# Minibinder designs against a bacterial FMN reductase-like protein

The target was a bacterial NADPH-dependent FMN reductase-like domain-containing protein.

Target sequence: MSHTPRILVFAGSAREASFNKRLAQLMASRIGALGGEANFIDLRDYPMPLYDGDSEEAVGLPENARHLKRLFMEHEGLAIASPEYNGFITPLLKNTIDWVSRPDGDTNGLLPYQNKVAVICGASPGGLGGLRALPLLRQLLSNIGVTVLPDQLAVGGAGKAFDDQGLLADAGQAKTLDGICQRLIDTLERQQG

Starting binder sequence: QFVLTEEELEERRQEQMKQALNYFEDADEEDDEGLSDEEDEALARAYVDQYIASIRAQYIIRQ

Here is the predicted structure of the unmutated complex.
Amino acid sequence: MSHTPRILVFAGSAREASFNKRLAQLMASRIGALGGEANFIDLRDYPMPLYDGDSEEAVGLPENARHLKRLFMEHEGLAIASPEYNGFITPLLKNTIDWVSRPDGDTNGLLPYQNKVAVICGASPGGLGGLRALPLLRQLLSNIGVTVLPDQLAVGGAGKAFDDQGLLADAGQAKTLDGICQRLIDTLERQQG
Amino acid sequence: QFVLTEEELEERRQEQMKQALNYFEDADEEDDEGLSDEEDEALARAYVDQYIASIRAQYIIRQ
Repeated sequence: MSHTPRILVFAGSAREASFNKRLAQLMASRIGALGGEANFIDLRDYPMPLYDGDSEEAVGLPENARHLKRLFMEHEGLAIASPEYNGFITPLLKNTIDWVSRPDGDTNGLLPYQNKVAVICGASPGGLGGLRALPLLRQLLSNIGVTVLPDQLAVGGAGKAFDDQGLLADAGQAKTLDGICQRLIDTLERQQG
Repeated sequence: QFVLTEEELEERRQEQMKQALNYFEDADEEDDEGLSDEEDEALARAYVDQYIASIRAQYIIRQ
């Protein structure tokens, strides 16, 4: 029995005015419009300390790491809008991925990533839209077992990229984003059955 | 297990190149470094090459 694919959607930024939160919210809206079940989360709601192996040994995982592990386990897909810091992914995104990878009473800390399919996109105001960071995020996710679909969108000039409705103003970018979202849904549906 | 053909990979290279060049066209007025169109294309190609390399590392590529 198949069900509507569940896709967890977030940005690698907690900043209130983040372009990547706007992009992630748009991705969630497009996934919903295309027949997927999108669950947008804001990483600001899941504060966690920087990963520290001595802290993990002494007191275990932060409660928010356990919450995020459950959320990841509940979704078949991920859609991540990644900011670019110094040509790399953000420390927030890396720390989130690292904590979620830690065992919590299980023998395999990578269970939240098992059989996961992801799409990744990026936005930036004056750079290449995160284009430099996206291959690195792809490598990170692939290394821990996530299948990252090949199509991606890097939105440069993000200060002018969204219209009054929060949609991408450029028709080509909007078409590309819908294609990415549709391919994720189709892939997840095929996995079910 | 995901498999791509060389043709499919080339299609994705062309799309990413288009995305990168579109950014440079939109950002010309805000570019304070004075980079030439030739330099912008070289930057775009370099980053798209990194994207292609990342796909080749992840997927099986066949004829």

None of these binders was made or assayed, so all structures and binding outcomes are computed predictions.

## Contacts around target residues 142 to 154

The first design carried the binder edits R12E and Q50N. R12, on helix 1, had rested against the target's P150 and formed a salt bridge with D151, close to the like charge of R183. Q50, on helix 2, had only grazed target P135. The design ranked far lower than the start and could not be placed reliably on the target. Repulsion between glutamate and D151 was a plausible cause, though the edits were not separated.

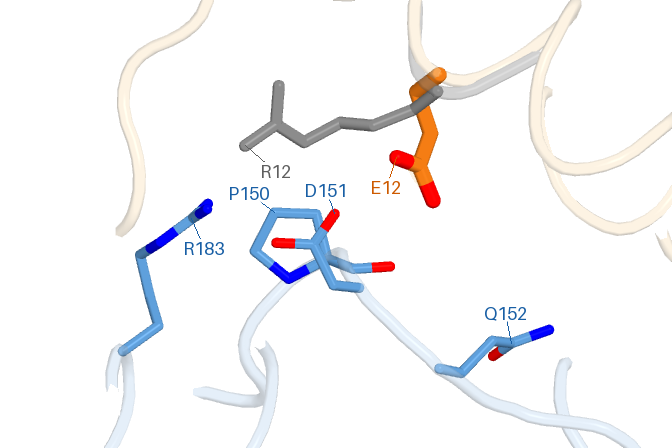
R12E beside target P150, D151 and R183, with the old side chain gray, the new one orange and target residues blue. In every panel, a dashed line is a polar contact in that particular model; the text goes by what most predictions agree on, which may be fewer bonds.

Q58Y changed a helix 2 glutamine that had hydrogen-bonded to target S142 and the backbone of V148. This too ranked far below the start. No dependable binding mode emerged, perhaps because a rigid ring could not fit where the slender amide had reached.

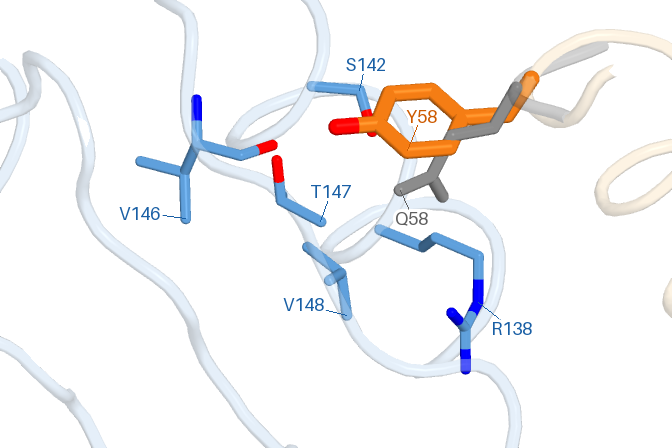
Q58Y laid onto the earlier pose, near target S142 and V148.

Q58T came paired with Q16N. Q58 had the bonds just described, while Q16, on helix 1, had lain against target Q152 and bonded to both its side chain and its backbone. The pair ranked lower than the start, with an uncertain placement. Both replacements were polar but shorter, so either may have fallen short of its partners.

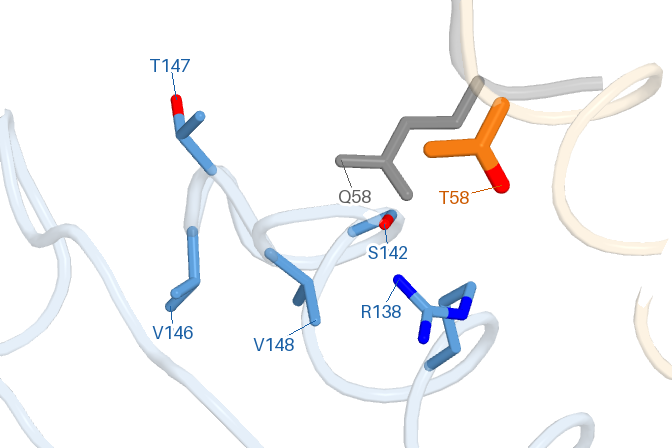
Q58T with target R138, S142 and V148.

E30D shortened a binder loop residue that had no lasting contact with the target. The design ranked about level with the start, which was kept. Aspartate found no steady partner either, as expected for a conservative edit outside the interface.

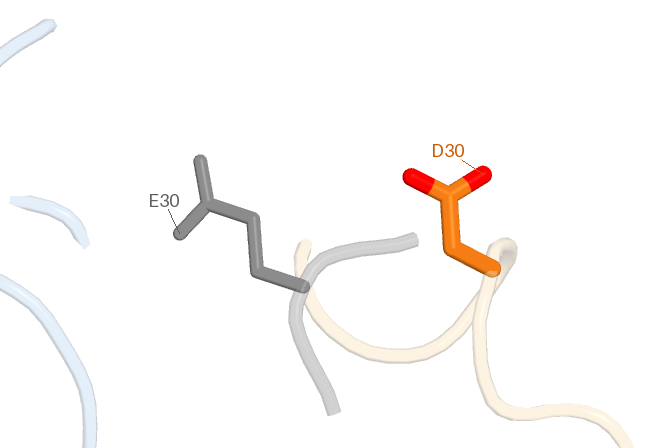
E30D, with no target residue near enough to draw.

R12L and Y51E altered both helices. R12 had supplied the salt bridge to target D151, and Y51 had bonded to the backbone of target P150 while leaning on Q152. Together they ranked lower than the start. The model gave no clear arrangement of the complex. Leucine cannot form a salt bridge, and glutamate lacks tyrosine's ring and reach, so either edit could have been responsible.

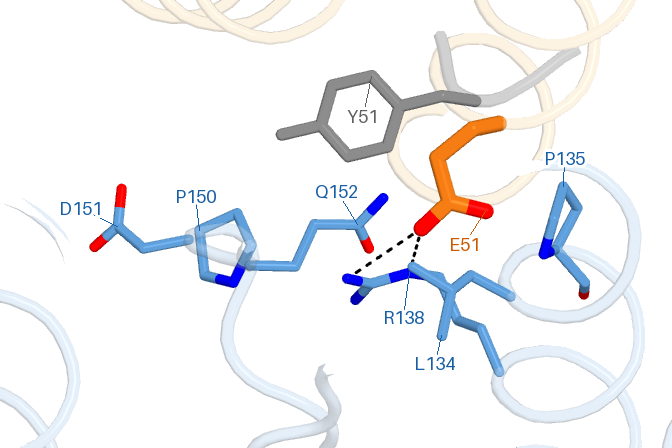
Y51E among target R138, P150, D151 and Q152.

Another design combined Q19S with Y47E. Q19, on helix 1, had bonded to the target backbone at Q152 and A154 and touched L153. Y47, on helix 2, had covered target L128, L131 and R132. The result ranked below the start and lacked a well-defined position. Serine was probably too short to span those backbone groups, and a charge beside the leucines may also have been costly.

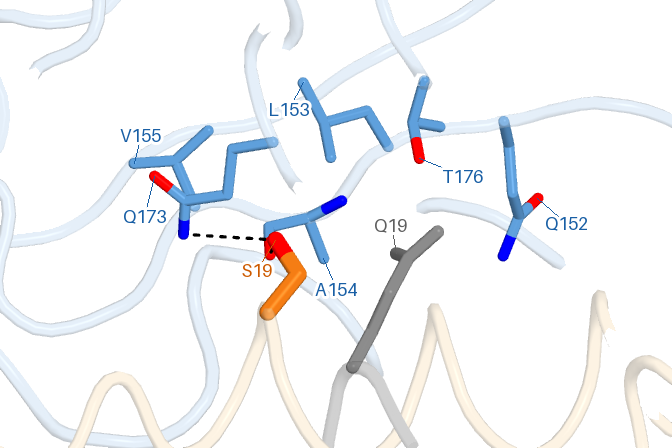
Q19S next to target Q152, L153 and A154.

F2E replaced a phenylalanine in the binder's N-terminal strand that had nestled against target T147, L149 and T187. It ranked lower than the start. Its contacts could not be assigned with confidence, but burying a carboxylate against this uncharged patch would likely strip away water with little in return.

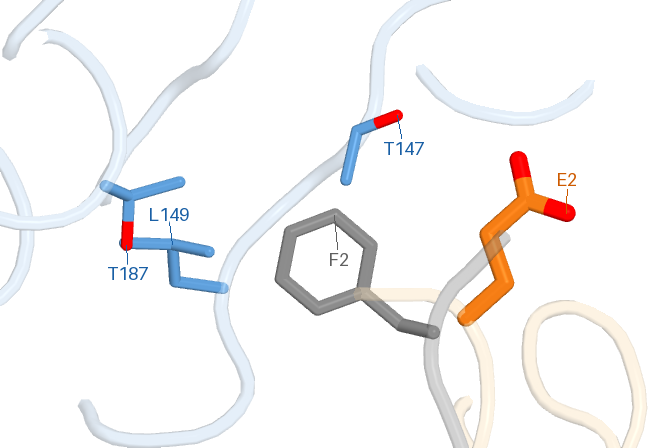
F2E facing target T147, L149 and T187.

## Helix 1, the target's glycine-rich loops and the flanking contacts

E15F and Q19N lay a turn apart on helix 1. E15 had hydrogen-bonded to target T176, and Q19 to the backbone of target Q152 and A154. This design ranked lower, leaving the start as the best design so far. Its docking was unresolved. Both designs that shortened Q19 lost ground, which suggested that reach mattered, although each carried a second edit.

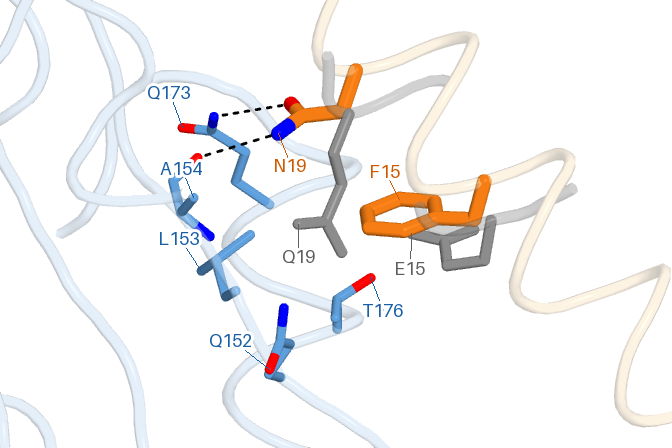
Q19N and E15F near target Q152, A154 and T176.

Y23N exchanged a helix 1 tyrosine that had lain across target G126, G127 and G156. The design ranked far higher and became the best design so far. N23 stayed against G156 and hydrogen-bonded to target Q173 and the backbone of A154 and G156. Binder N22 also gained a bond to target D170, and the backbone of binder D26 gained one to target K160. Farther away, Q58 settled against target S142 while F2 left target L149. Glycine leaves the backbone accessible, and a compact amide apparently satisfied polar groups there that the ring could not.

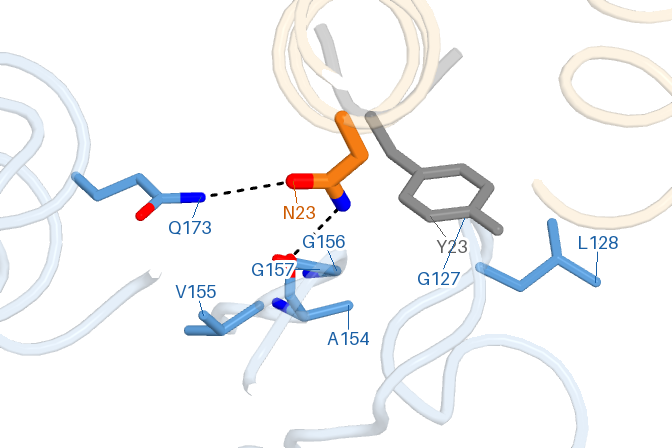
Y23N with target A154, G156 and Q173.

With Y23N carried forward, Q58Y was tried again. Here Q58 had rested on target R138 and S142. The edit ranked far lower than the best design so far, and again no trustworthy complex resulted. The same outcome in two backgrounds suggested that tyrosine suited this site poorly.

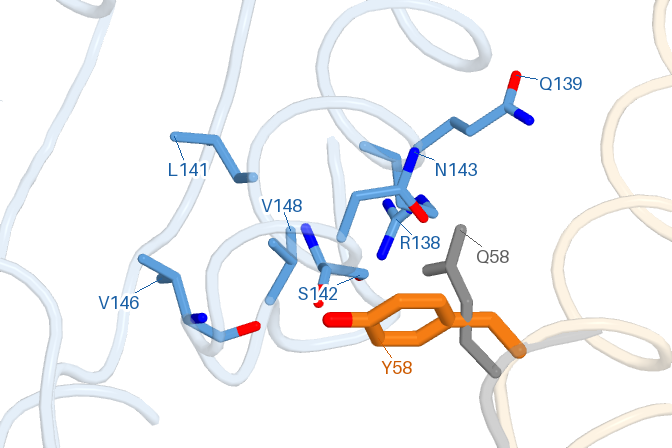
Q58Y laid onto the earlier pose, beside target R138, S142 and V148.

Q16H and F24W were made together on helix 1. Q16 had held target Q152 by side chain and backbone, and F24 had sat against target G127 and L128. The pair fell far below the Y23N design in rank, with no settled placement. Histidine may have missed glutamine's bonding geometry, or tryptophan may have crowded the target loop.

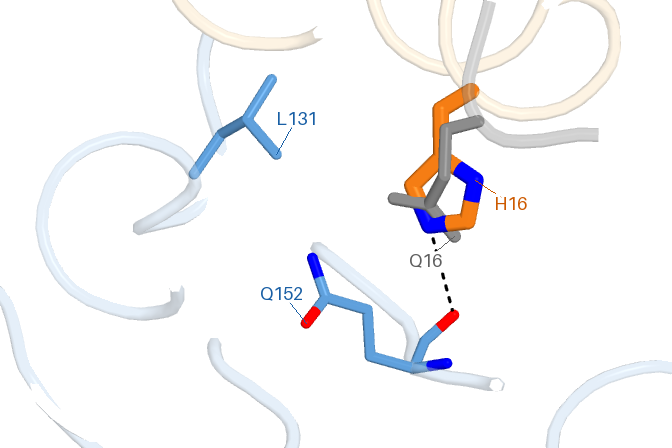
Q16H near target L131 and Q152.

F2H changed the strand residue that had by then been leaning only on target T147. The ranking was essentially unchanged, and F2 was retained. Histidine kept the contact and added a hydrogen bond to T147. Set beside F2E, this suggested that the site accepted a flat, largely neutral ring more readily than an acid.

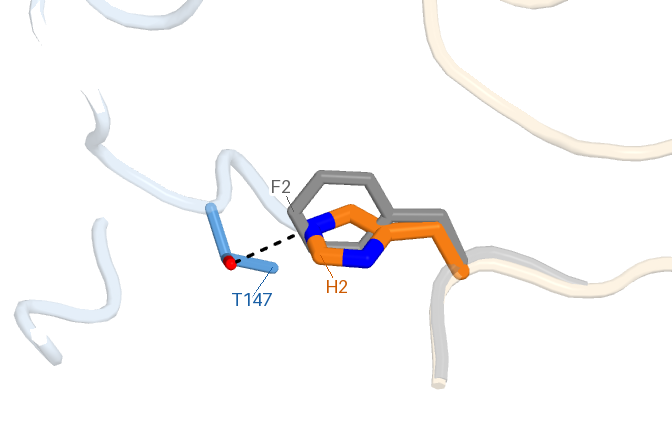
F2H against target T147.

N23T was combined with Y51M. N23 had bonded to target A154, G156 and Q173, and Y51 to the backbone of target P150. This design ranked far lower than the best design so far, and its interface was indeterminate. Threonine lacks the amide and methionine the hydroxyl, so bonds to the target backbone may have been lost at either site.

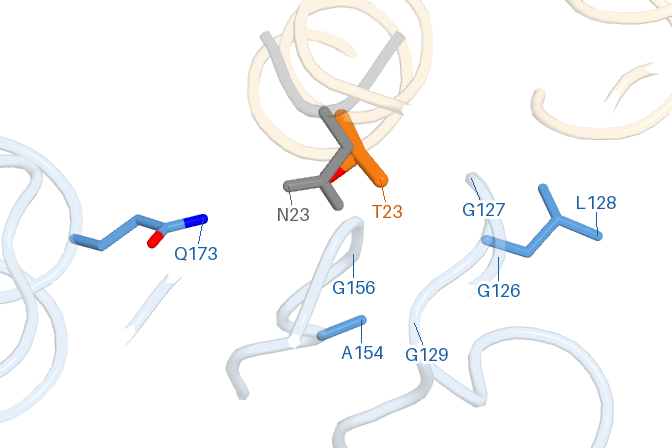
N23T among target G127, A154, G156 and Q173.

N23L alone replaced the same asparagine, the partner of target A154, G156 and Q173, with a nonpolar residue of similar size. It ranked far lower than the Y23N design. Leucine met target L128 and L131 instead, and the bonds from binder N22 and D26 to target D170 and K160 disappeared. Asparagine's advantage thus seemed to come from its hydrogen bonding rather than just from being smaller than tyrosine.

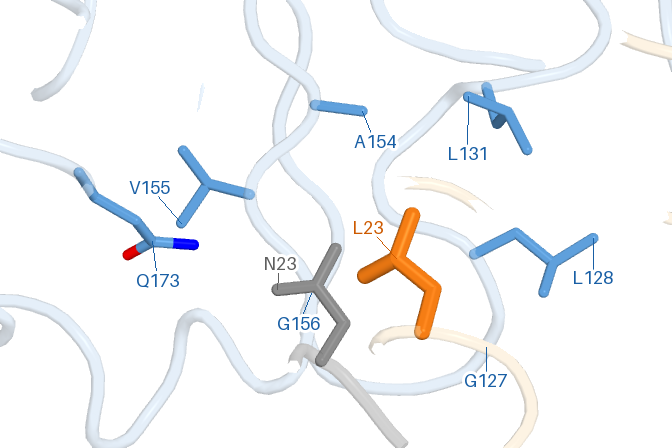
N23L with target L128, L131, A154 and G156.

## Helix 2 and the charged rim of the interface

D26N and D40M each removed a negative charge from the binder. D26, on helix 1, had bonded through its backbone to target K160 while sitting near the like charge of D170. D40, on helix 2, had lacked a steady partner. The design ranked higher and became the best design so far, carrying both edits forward. N26 only brushed target G157, K160 and D170, and M40 made no lasting contact. Relief of repulsion from D170 was a reasonable explanation, but neither edit was tried alone.

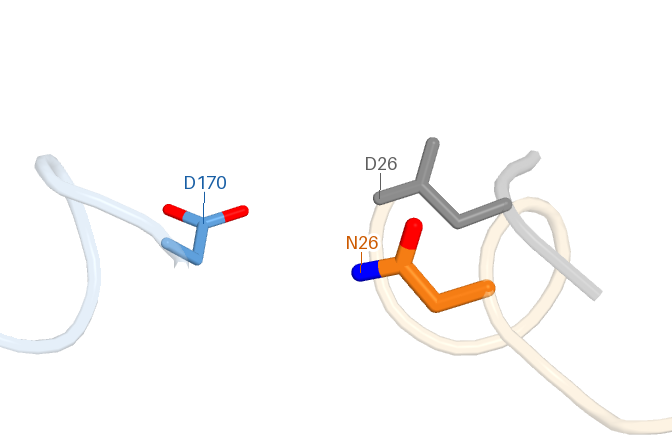
D26N beside target D170.

Q50W enlarged a helix 2 residue that had rested on target P135. It ranked about even with the best design so far and was not kept. Tryptophan reached target L136 as well as P135, and binder Q58 gained a bond to target S142. The added contacts did not explain the unchanged rank.

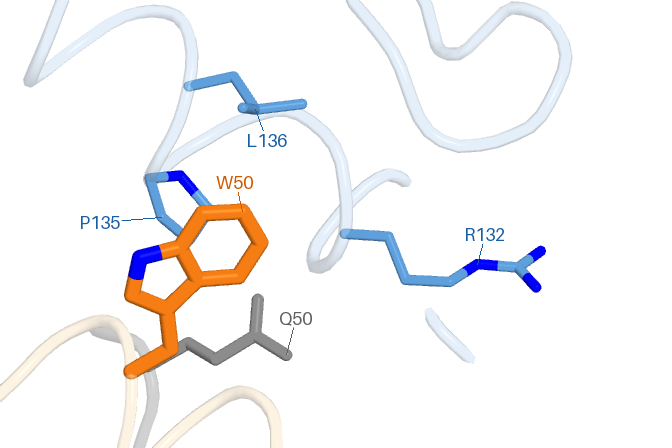
Q50W near target R132, P135 and L136.

D31Y came with I55E. Loop residue D31 had touched target G126, and I55, on helix 2, had fitted against target R138 and P150. The combination ranked far lower than the best design so far. Y31 met target P125 and G126, while E55 stayed on P150 but brought its charge near target D151. The binder shifted: its F2 traded target T147 and T187 for R183, its L4 left P150, and its Q19 picked up Q173 and T176. Repulsion from D151 may have driven this, though a role for Y31 could not be excluded.

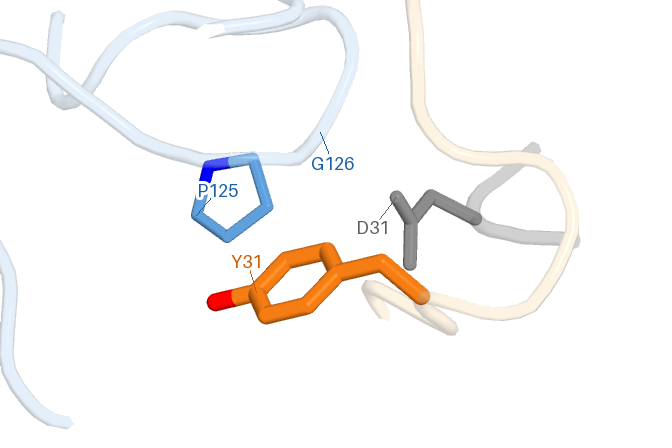
D31Y next to target P125 and G126.

R12Y was paired with Y47A. R12 had lain on target P150 and bridged to D151 near the positive R183, and Y47 had covered target L128, L131 and R132. This design ranked higher than the best design so far, and both edits were kept. Y12 lay against P150 and D151 and hydrogen-bonded to both D151 and R183, while A47 still touched L131 and R132. Binder Q58 gained a bond to target S142, and binder L4 lost touch with P150. Neutral tyrosine plausibly engaged both charges without repelling either, although its share could not be separated from alanine's.

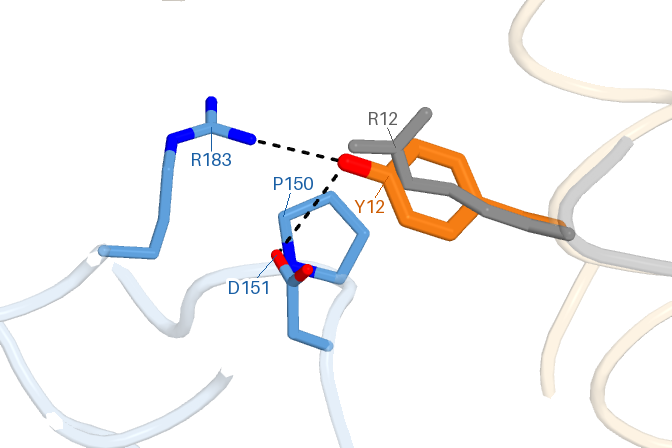
R12Y with target P150, D151 and R183.

## The interface as a whole

The best design overall carried R12Y, Y23N, D26N, D40M and Y47A. It ranked far higher than the start, and its interface was predicted with confidence.

Final binder sequence: QFVLTEEELEEYRQEQMKQALNNFENADEEDDEGLSDEEMEALARAAVDQYIASIRAQYIIRQ

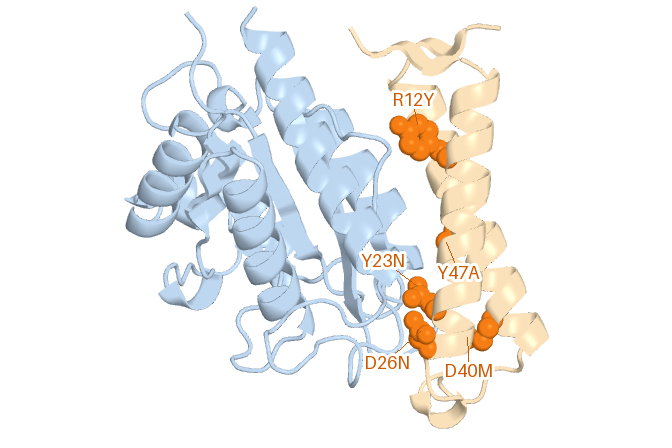
The final complex, with the target pale blue, the binder pale orange and side chains that differ from the start as orange spheres.

The predictions favored a binder that hydrogen-bonded along the target's exposed backbone from V146 to G156. In the final model, binder Q58 bonded to V146 and V148, Y59 to V148, Y51 to P150, Q16 to Q152, Q19 to Q152 and A154, and N23 to A154 and G156. The short amide at binder position 23 had the clearest support, and glutamine at 58 far outranked tyrosine. The case for long amides at 16 and 19 and tyrosine at 51 rested on paired edits, and 59 was never varied.

Around these bonds, the predictions favored uncharged binder side chains: a ring at 2 and, on the evidence of paired edits, tyrosine at 12, asparagine at 26 and a nonpolar residue at 55. In the final model, binder N26 bonded to target D170, and binder F24, M40 and L43 gathered around target L128. Position 47 did not need a large ring, and 30 and 50 tolerated the edits tried. Lower-ranked designs argued against shortening the bonding glutamines, against tyrosine or leucine at 23, and against acids at 2 or near the target's D151 and D170.